# Antibody side chains at the surface of a DUF4287 protein

The target is a bacterial DUF4287 domain-containing protein.

Target sequence: MSFQAYLDNVETKTGQSAEQLKAAAIDKGLADGSGLAPGVKATAIVDWLKRDFDLGHGHAMSIVAYIKGKRS

Starting antibody Fv, numbered sequentially along each chain: VH: QITLKESGPTLVKPTQTLTLTCSFSGFSLDNEAMSVGWIRQPPGKALEWLALIYASNNSAHTTSLKTRLTISKDTSKNQVVLTMTNMDPVDTATYYCARGAMLGESFDHTFDIWGQGTTVTVSS VL: ELVLTQPPSVSAAPGQKVTISCSGSSSKMRLLYVSWYQQLPGTAPKLLIYDNNKRPSGIPDRFSGSKSGTSATLGITGLQTGDEADYYCGTVDPDLDVHVFGGGTELTVL

Computed backbone of the complex, before any changes:
């Protein structure tokens, strides 16, 4: 799926926008507004999104990319 | 150079458990851009995806065989292991391991490098 | 679960063009990225196309991919006898987190 299709599906599946999930990642210390927090790997965010939001790999990686600044 | 190689028994009896090992080099399962999957091909038939494991705690299995398949990894050894229970003659196939990779703008993994395959015969 | 349907066989003469179709059983196919694999006789599959229309390094531009609606197409121009192989389409169903292959197409170069 395209990036936008992944983000649309994330919102449908979780009720959360990519921006809301980024804010949640910041609250957990996984991100810092400019990207992933120092020393945090994408695997930690993928594991958190699977555990707390039941997101599959591709959907979770779309949120990782969004946190890193991807918008299109 | 990236390589993968399948190893395990070439002959298994019905009801036995098959264990196959994928040993790979030239990459590591330490980031979400990479994965290792298993695909089989019965003689003269189509490819059938079986399972895939990521760097995270995520794995995936084909729906029809999910209860028979276990996939695991030893990241320090660059190995992935597939276990398939209750083998039957219809499971006779060539078994491939392959690297999954996020190659483009898709977050899907595509199997870009394949092992040569190992042929497993299930017969009494 | 998504099913990918391919014609069992196609054929064309050397130097001609051939297309191989891959039809998805569900409208979700419209949003999915398709890959194509070549399997020469007695060998492992090799990736030809990813993300619908992109070629990995080393794949000549006479191999092309496209997607329209629920159908994907592999195009091969300037056919060579070395192109005789089985061709498979593949995708990922993100809702089930499963990979799916088409049934394969045998290309004969006559």
């Amino acid at each position: 799926m395209s990036f936008q299709a992944y983000l649309d599906n994330v919102e449908t599946k979780t009720g959360q926008s990519a921006e809301q999930l980024k804010a949640a990642a910041i609250d957990k210390g996984l991100a810092d507004g400019s990207g992933l927090a120092p020393g945090v790997k994408a695997t930690a965010i993928v594991d958190w999104l699977k555990r707390d939001f039941d997101l599959g790999h591709g959907h979770a990686m779309s949120i990782v990319a969004y946190i890193k600044g991807k918008r299109s | 150079q990236i390589t993968l190689k399948e190893s395990g028994p070439t002959l298994v009896k019905p009801t036995q458990t098959l264990t196959l090992t994928c040993s790979f080099s030239g990459f590591s399962l330490d980031n979400e851009a990479m994965s290792v999957g298993w695909i089989r091909q019965p003689p003269g038939k189509a490819l059938e995806w079986l399972a895939l494991i990521y760097a995270s705690n995520n794995s995936a299995h084909t729906t029809s065989l999910k209860t028979r398949l276990t996939i695991s990894k030893d990241t320090s050894k660059n190995q992935v292991v597939l276990t398939m229970t209750n083998m039957d003659p219809v499971d006779t196939a060539t078994y491939y391991c392959a690297r999954g990779a996020m190659l483009g703008e898709s977050f899907d993994h595509t199997f870009d490098i394949w092992g040569q395959g190992t042929t497993v015969t299930v017969s009494s | 679960e998504l099913v990918l349907t391919q014609p069992p066989s196609v054929s064309a003469a050397p130097g001609q063009k051939v297309t191989i179709s891959c039809s998805g059983s569900s409208s979700k196919m419209r949003l999915l990225y398709v890959s194509w694999y070549q399997q020469l006789p007695g060998t492992a599959p090799k990736l030809l196309i990813y993300d619908n229309n992109k070629r990995p390094s080393g794949i000549p531009d006479r191999f092309s991919g496209s997607k329209s609606g629920t159908s994907a197409t592999l195009g091969i121009t300037g056919l060579q006898t070395g192109d005789e192989a089985d061709y498979y389409c593949g995708t990922v169903d993100p809702d089930l987190d499963v990979h799916v292959f088409g049934g394969g197409t045998e290309l004969t170069v006559l």

Every structure and binding outcome here comes from prediction rather than measurement.

## CDR-H1 and CDR-L3

The first candidate makes the change heavy-chain A33Y, at an alanine with no stable target contact. On the matter of A33Y, predicted binding improves greatly, and this candidate becomes the parent sequence. The tyrosine rests against target M61. Covering that methionine may help, although one new contact cannot establish the cause.

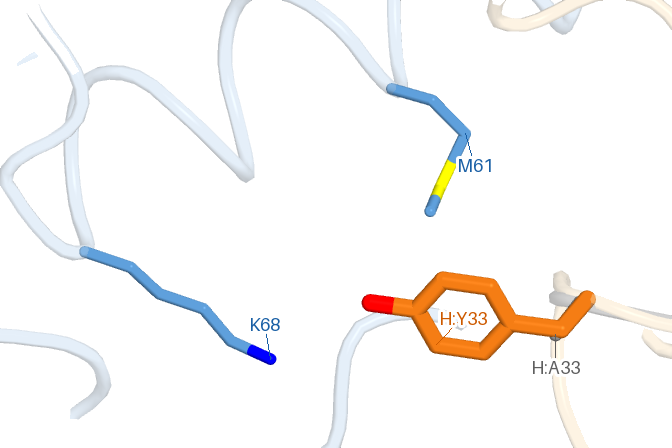
Heavy-chain A33Y near target M61 and K68, with the old side chain gray, the new one orange and target residues blue. The close-ups each come from a single predicted structure, whose polar contacts are dashed; the discussion ignores those that don't recur across predictions.

Light-chain P94W replaces a proline that touches target M1 and Y6. As a result of P94W, predicted affinity decreases sharply, so proline stays. Tryptophan meets target M1 and N9 but leaves Y6, and two CDR-H1 contacts disappear. Its bulk may shift how the antibody sits.

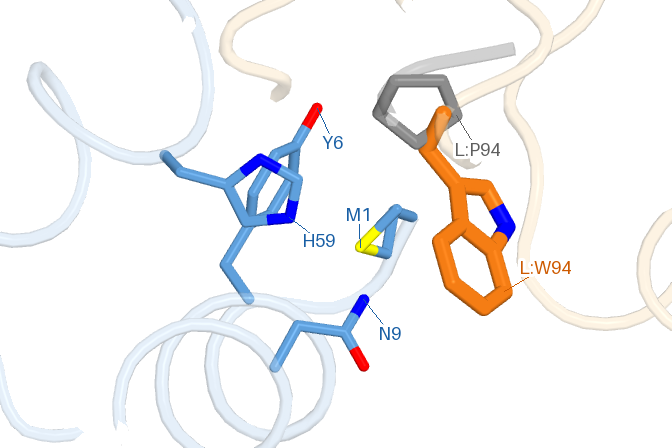
Light-chain P94W with target M1, Y6, N9 and H59.

Heavy-chain E32Y removes a glutamate that lies against target A42, T43, V46, H57 and M61 and hydrogen-bonds to T43 and H57. E32Y is a large loss for predicted binding. Tyrosine retains only the contacts with target A42 and M61, which suggests that the ring cannot reproduce glutamate's polar fit.

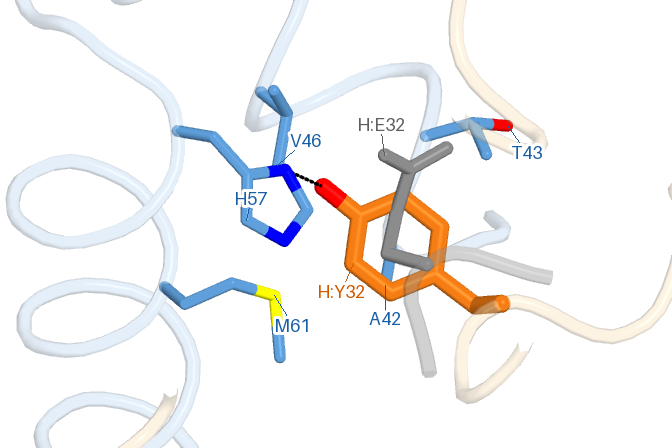
Heavy-chain E32Y among target A42, T43, V46, H57 and M61.

## CDR-H2 beside target T43

Heavy-chain A55G trims an alanine that only grazes target T43. My read on A55G is a probable loss in predicted affinity. Glycine grazes the same residue, and hydrogen bonds to target K50 and K68 appear elsewhere, so contacts do not explain the loss. Added loop flexibility might.

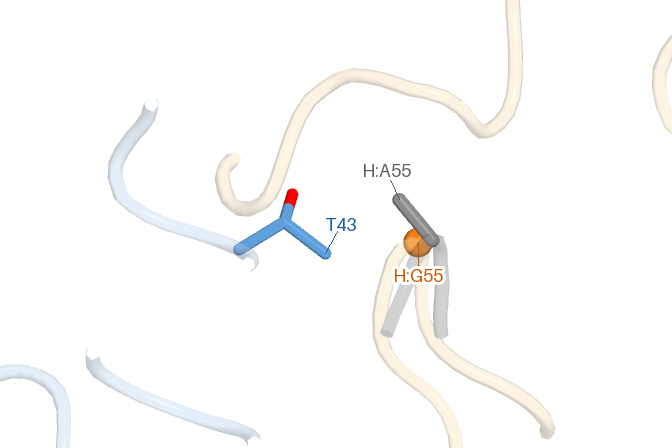
Heavy-chain A55G beside target T43.

Heavy-chain S56Y enlarges a serine that touches target V46. With S56Y, modelled binding suffers. Tyrosine reaches target T43, V46 and H57, hydrogen-bonding to the last, while heavy-chain E32 loses its hold on T43 and V46. The ring may be competing with that glutamate for the same surface.

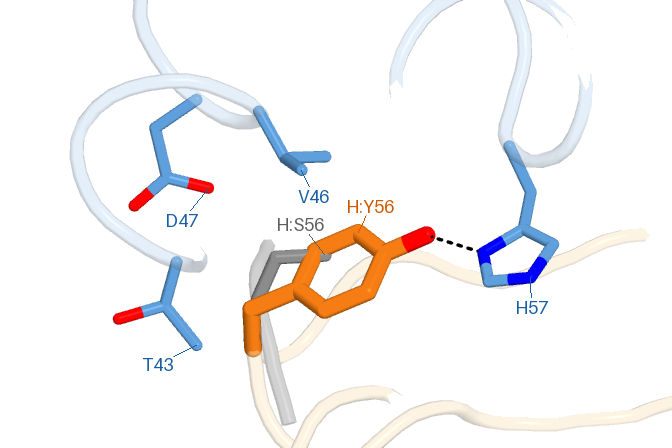
Heavy-chain S56Y with target T43, V46, D47 and H57.

## The light-chain loops

Light-chain L31F alters a residue whose backbone hydrogen-bonds to the backbone of target M1. After L31F, predicted affinity holds, and a tie leaves the parent sequence unchanged. Phenylalanine merely brushes target M1 and S2, so the backbone bond appears dispensable.

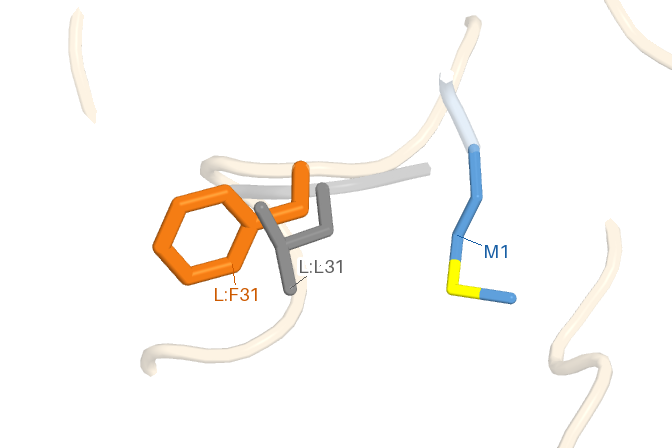
Light-chain L31F beside target M1.

Light-chain D95E lengthens an aspartate that forms a salt bridge with target K13. D95E is predicted to be binding-neutral. Glutamate keeps the bridge and adds a hydrogen bond to target N9. Either acid apparently reaches the lysine well enough.

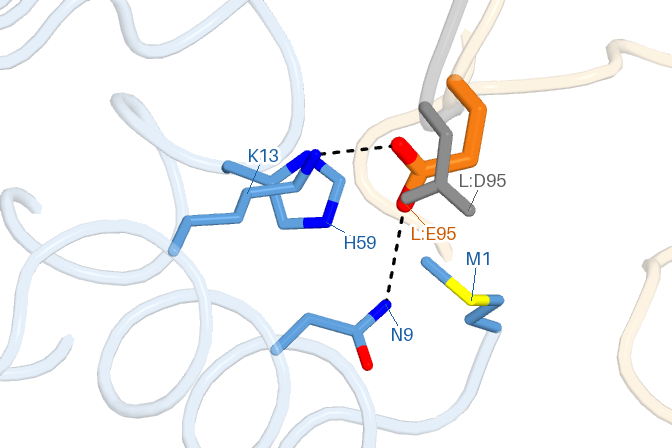
Light-chain D95E with target M1, N9, K13 and H59.

Light-chain D93E lengthens an aspartate that makes no lasting target contact. Here's my read on D93E: probably a gain in predicted affinity, and the change enters the parent sequence. Glutamate makes no lasting contact either, but light-chain D97 gains a hydrogen bond to the backbone of target H57. The effect may be indirect, through the shape of CDR-L3.

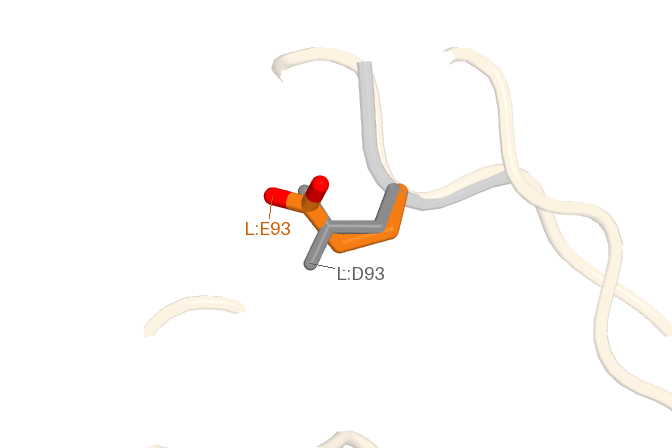
Light-chain D93E, with no target residue near enough to draw.

## Around target H57, M61 and D47

Light-chain D97R reverses the charge of the aspartate that touches target H57 and bonds to its backbone. On the matter of D97R, computed binding suffers. Arginine turns to target D54, forming a salt bridge and a backbone hydrogen bond, and touches G56. These contacts seem a poor trade for the bond to target H57.

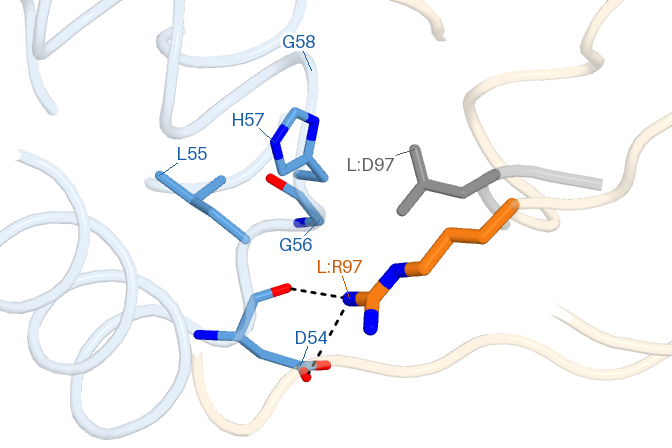
Light-chain D97R along target D54 through G58.

Heavy-chain M102I replaces a methionine in marginal contact with target M61. Following M102I, expected affinity holds. Isoleucine sits more firmly against target M61, but contacts with target H57, V46 and Y6 lapse elsewhere, perhaps cancelling any benefit.

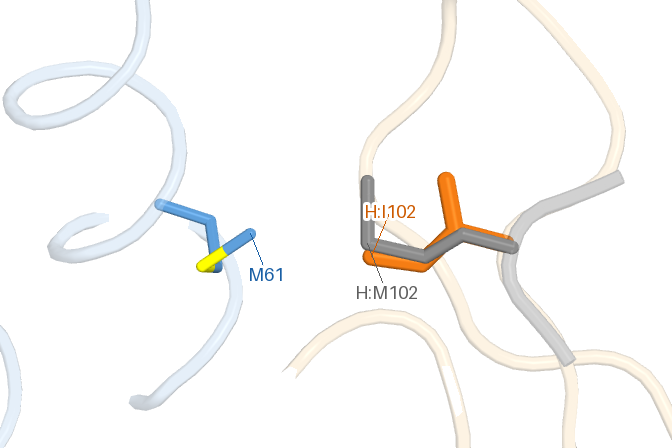
Heavy-chain M102I beside target M61.

Light-chain D97F puts an aromatic ring in place of the aspartate bonded to target H57. D97F is a large loss for modelled binding. Phenylalanine lies against target G56, G58 and H59, but its side chain cannot make the backbone bond. Both replacements give up that bond, which suggests it matters. Heavy-chain E32 also loses hydrogen bonds here.

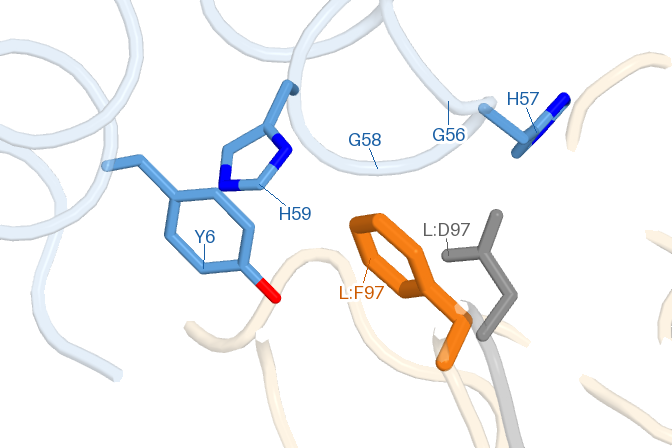
Light-chain D97F with target Y6 and G56 through H59.

Heavy-chain N57H replaces an asparagine that touches target D47 and hydrogen-bonds to it through its own backbone. My read on N57H is probably no real difference in predicted affinity. Histidine preserves both contacts and adds another hydrogen bond to target D47, which may be worth little in competition with water.

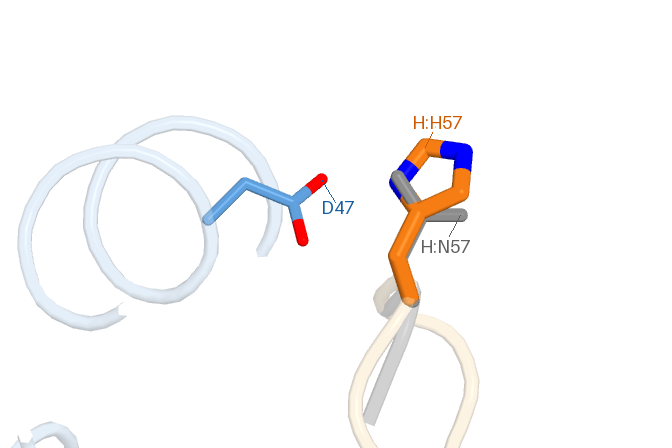
Heavy-chain N57H beside target D47.

## CDR-H3 and target Y6

Heavy-chain F107R replaces a phenylalanine nestled among target F3, Y6, G58, M61, S62, A65 and K70. With F107R, predicted binding suffers. Arginine gains a backbone bond to target M1, but packs against only F3 and Y6 and brings positive charge near K70. Lost packing and charge repulsion are both plausible causes.

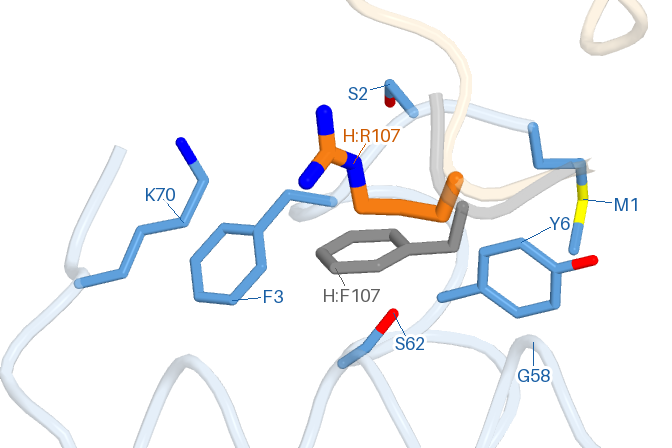
Heavy-chain F107R with target residues including M1, F3, Y6 and K70.

Heavy-chain D108E extends an aspartate that hydrogen-bonds to target Y6. As a result of D108E, predicted affinity increases, and the change joins the parent sequence. Glutamate keeps the bond and also leans against the tyrosine. The extra methylene probably adds useful packing, although a few contacts fade elsewhere.

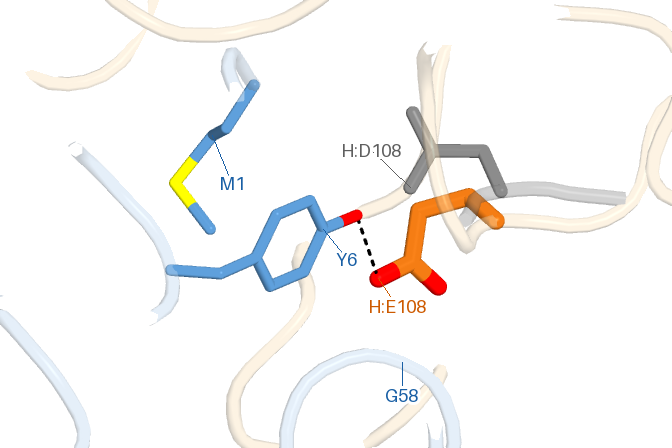
Heavy-chain D108E with target M1, Y6 and G58.

## Side chains facing target M61, M1 and T43

Heavy-chain Y33D replaces the tyrosine resting on target M61. Y33D is binding-neutral in the prediction, so tyrosine stays. Aspartate scarcely reaches the methionine, which means ring packing alone does not explain the earlier gain over alanine. The contacts leave that question open.

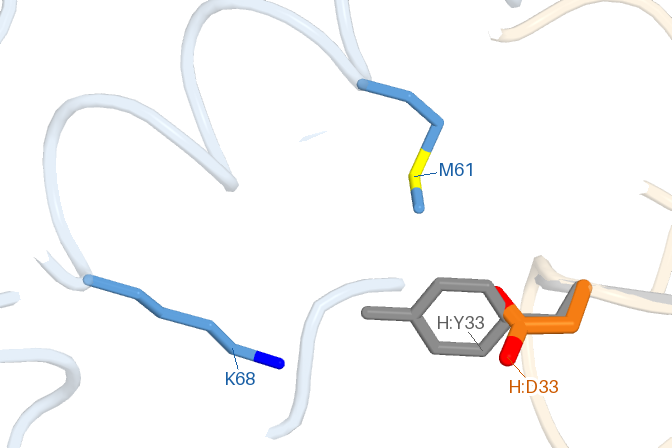
Heavy-chain Y33D near target M61 and K68.

Light-chain Y33H exchanges a tyrosine that touches target M1. Here's my read on Y33H: probably no real difference in modelled binding. Histidine keeps that contact, while light-chain L32 loses its own to the same methionine. A smaller ring seems sufficient.

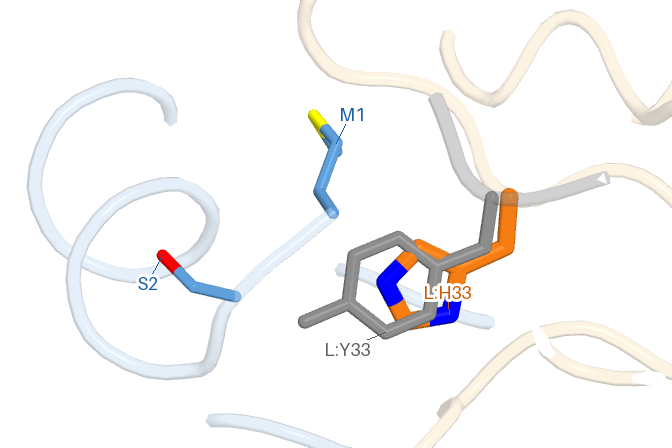
Light-chain Y33H with target M1 and S2.

Heavy-chain S56W replaces a serine that, in the current parent sequence, only skims target T43 and D47. On the matter of S56W, predicted binding is essentially unaffected. Tryptophan settles on target T43, and heavy-chain E32 loses hydrogen bonds to target T43 and H57. New salt bridges, from heavy-chain E32 to target K68 and from light-chain D97 to target K50, may supply compensation that the tyrosine candidate lacks.

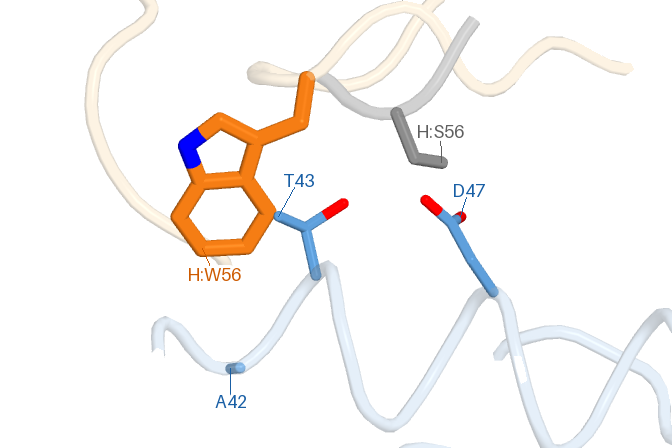
Heavy-chain S56W with target A42, T43 and D47.

Heavy-chain F107Y adds a hydroxyl to the ring seated among target F3, Y6, G58, M61, S62, A65 and K70. After F107Y, computed affinity holds. Tyrosine keeps all those contacts except K70, and its backbone hydrogen-bonds to target Y6. Set beside the arginine result, this suggests that the aromatic ring is what counts.

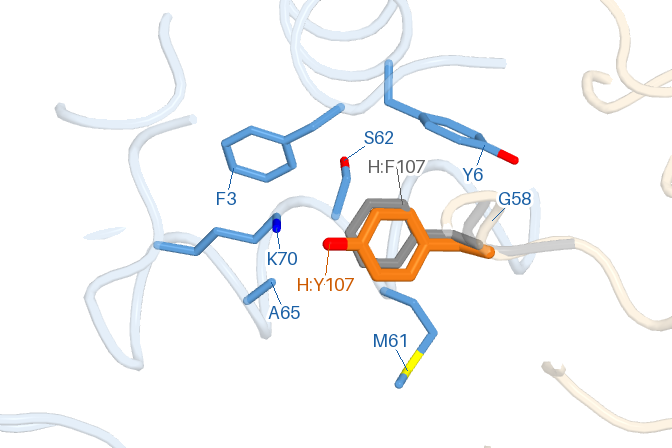
Heavy-chain F107Y among target F3, Y6, G58, M61, S62, A65 and K70.

## The whole interface

The best design overall carries heavy-chain A33Y, light-chain D93E and heavy-chain D108E, and its predicted binding is far better than that of the starting antibody.

Final sequence: VH: QITLKESGPTLVKPTQTLTLTCSFSGFSLDNEYMSVGWIRQPPGKALEWLALIYASNNSAHTTSLKTRLTISKDTSKNQVVLTMTNMDPVDTATYYCARGAMLGESFEHTFDIWGQGTTVTVSS VL: ELVLTQPPSVSAAPGQKVTISCSGSSSKMRLLYVSWYQQLPGTAPKLLIYDNNKRPSGIPDRFSGSKSGTSATLGITGLQTGDEADYYCGTVEPDLDVHVFGGGTELTVL

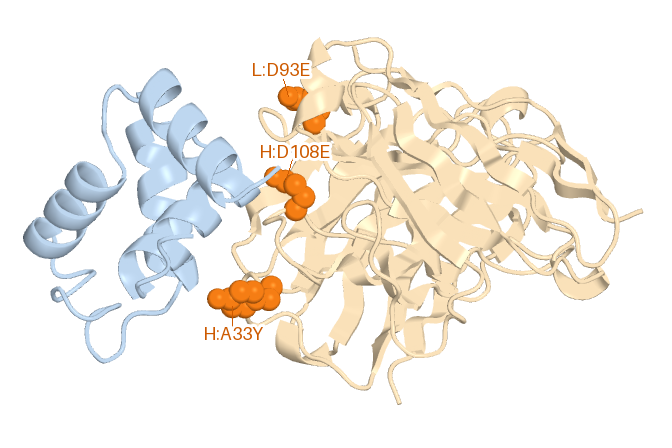
The final complex, with the target pale blue, the binder pale orange and side chains that differ from the start as orange spheres.

The predictions favor an aromatic anchor supported by well-placed acids. Heavy-chain position 107 suits phenylalanine or tyrosine against the largely nonpolar patch around target F3, Y6, M61 and A65. Glutamate is favored at heavy-chain 32, facing target T43 and H57, and at heavy-chain 108, facing target Y6. In the light chain, the preferences are aspartate at 97 for the backbone of target H57, either acid at 95 for target K13, and glutamate at 93, apparently as indirect support. Heavy-chain 33 fares much better with tyrosine than with alanine, though aspartate serves about as well as tyrosine. The CDR-L1 edge near target M1 tolerates both changes tried.

The predictions argue against arginine at heavy-chain 107, tyrosine at heavy-chain 32 or 56, glycine at heavy-chain 55, tryptophan at light-chain 94, and arginine or phenylalanine at light-chain 97. Several of these make new contacts and still weaken predicted binding, so weigh each added contact against what it displaces.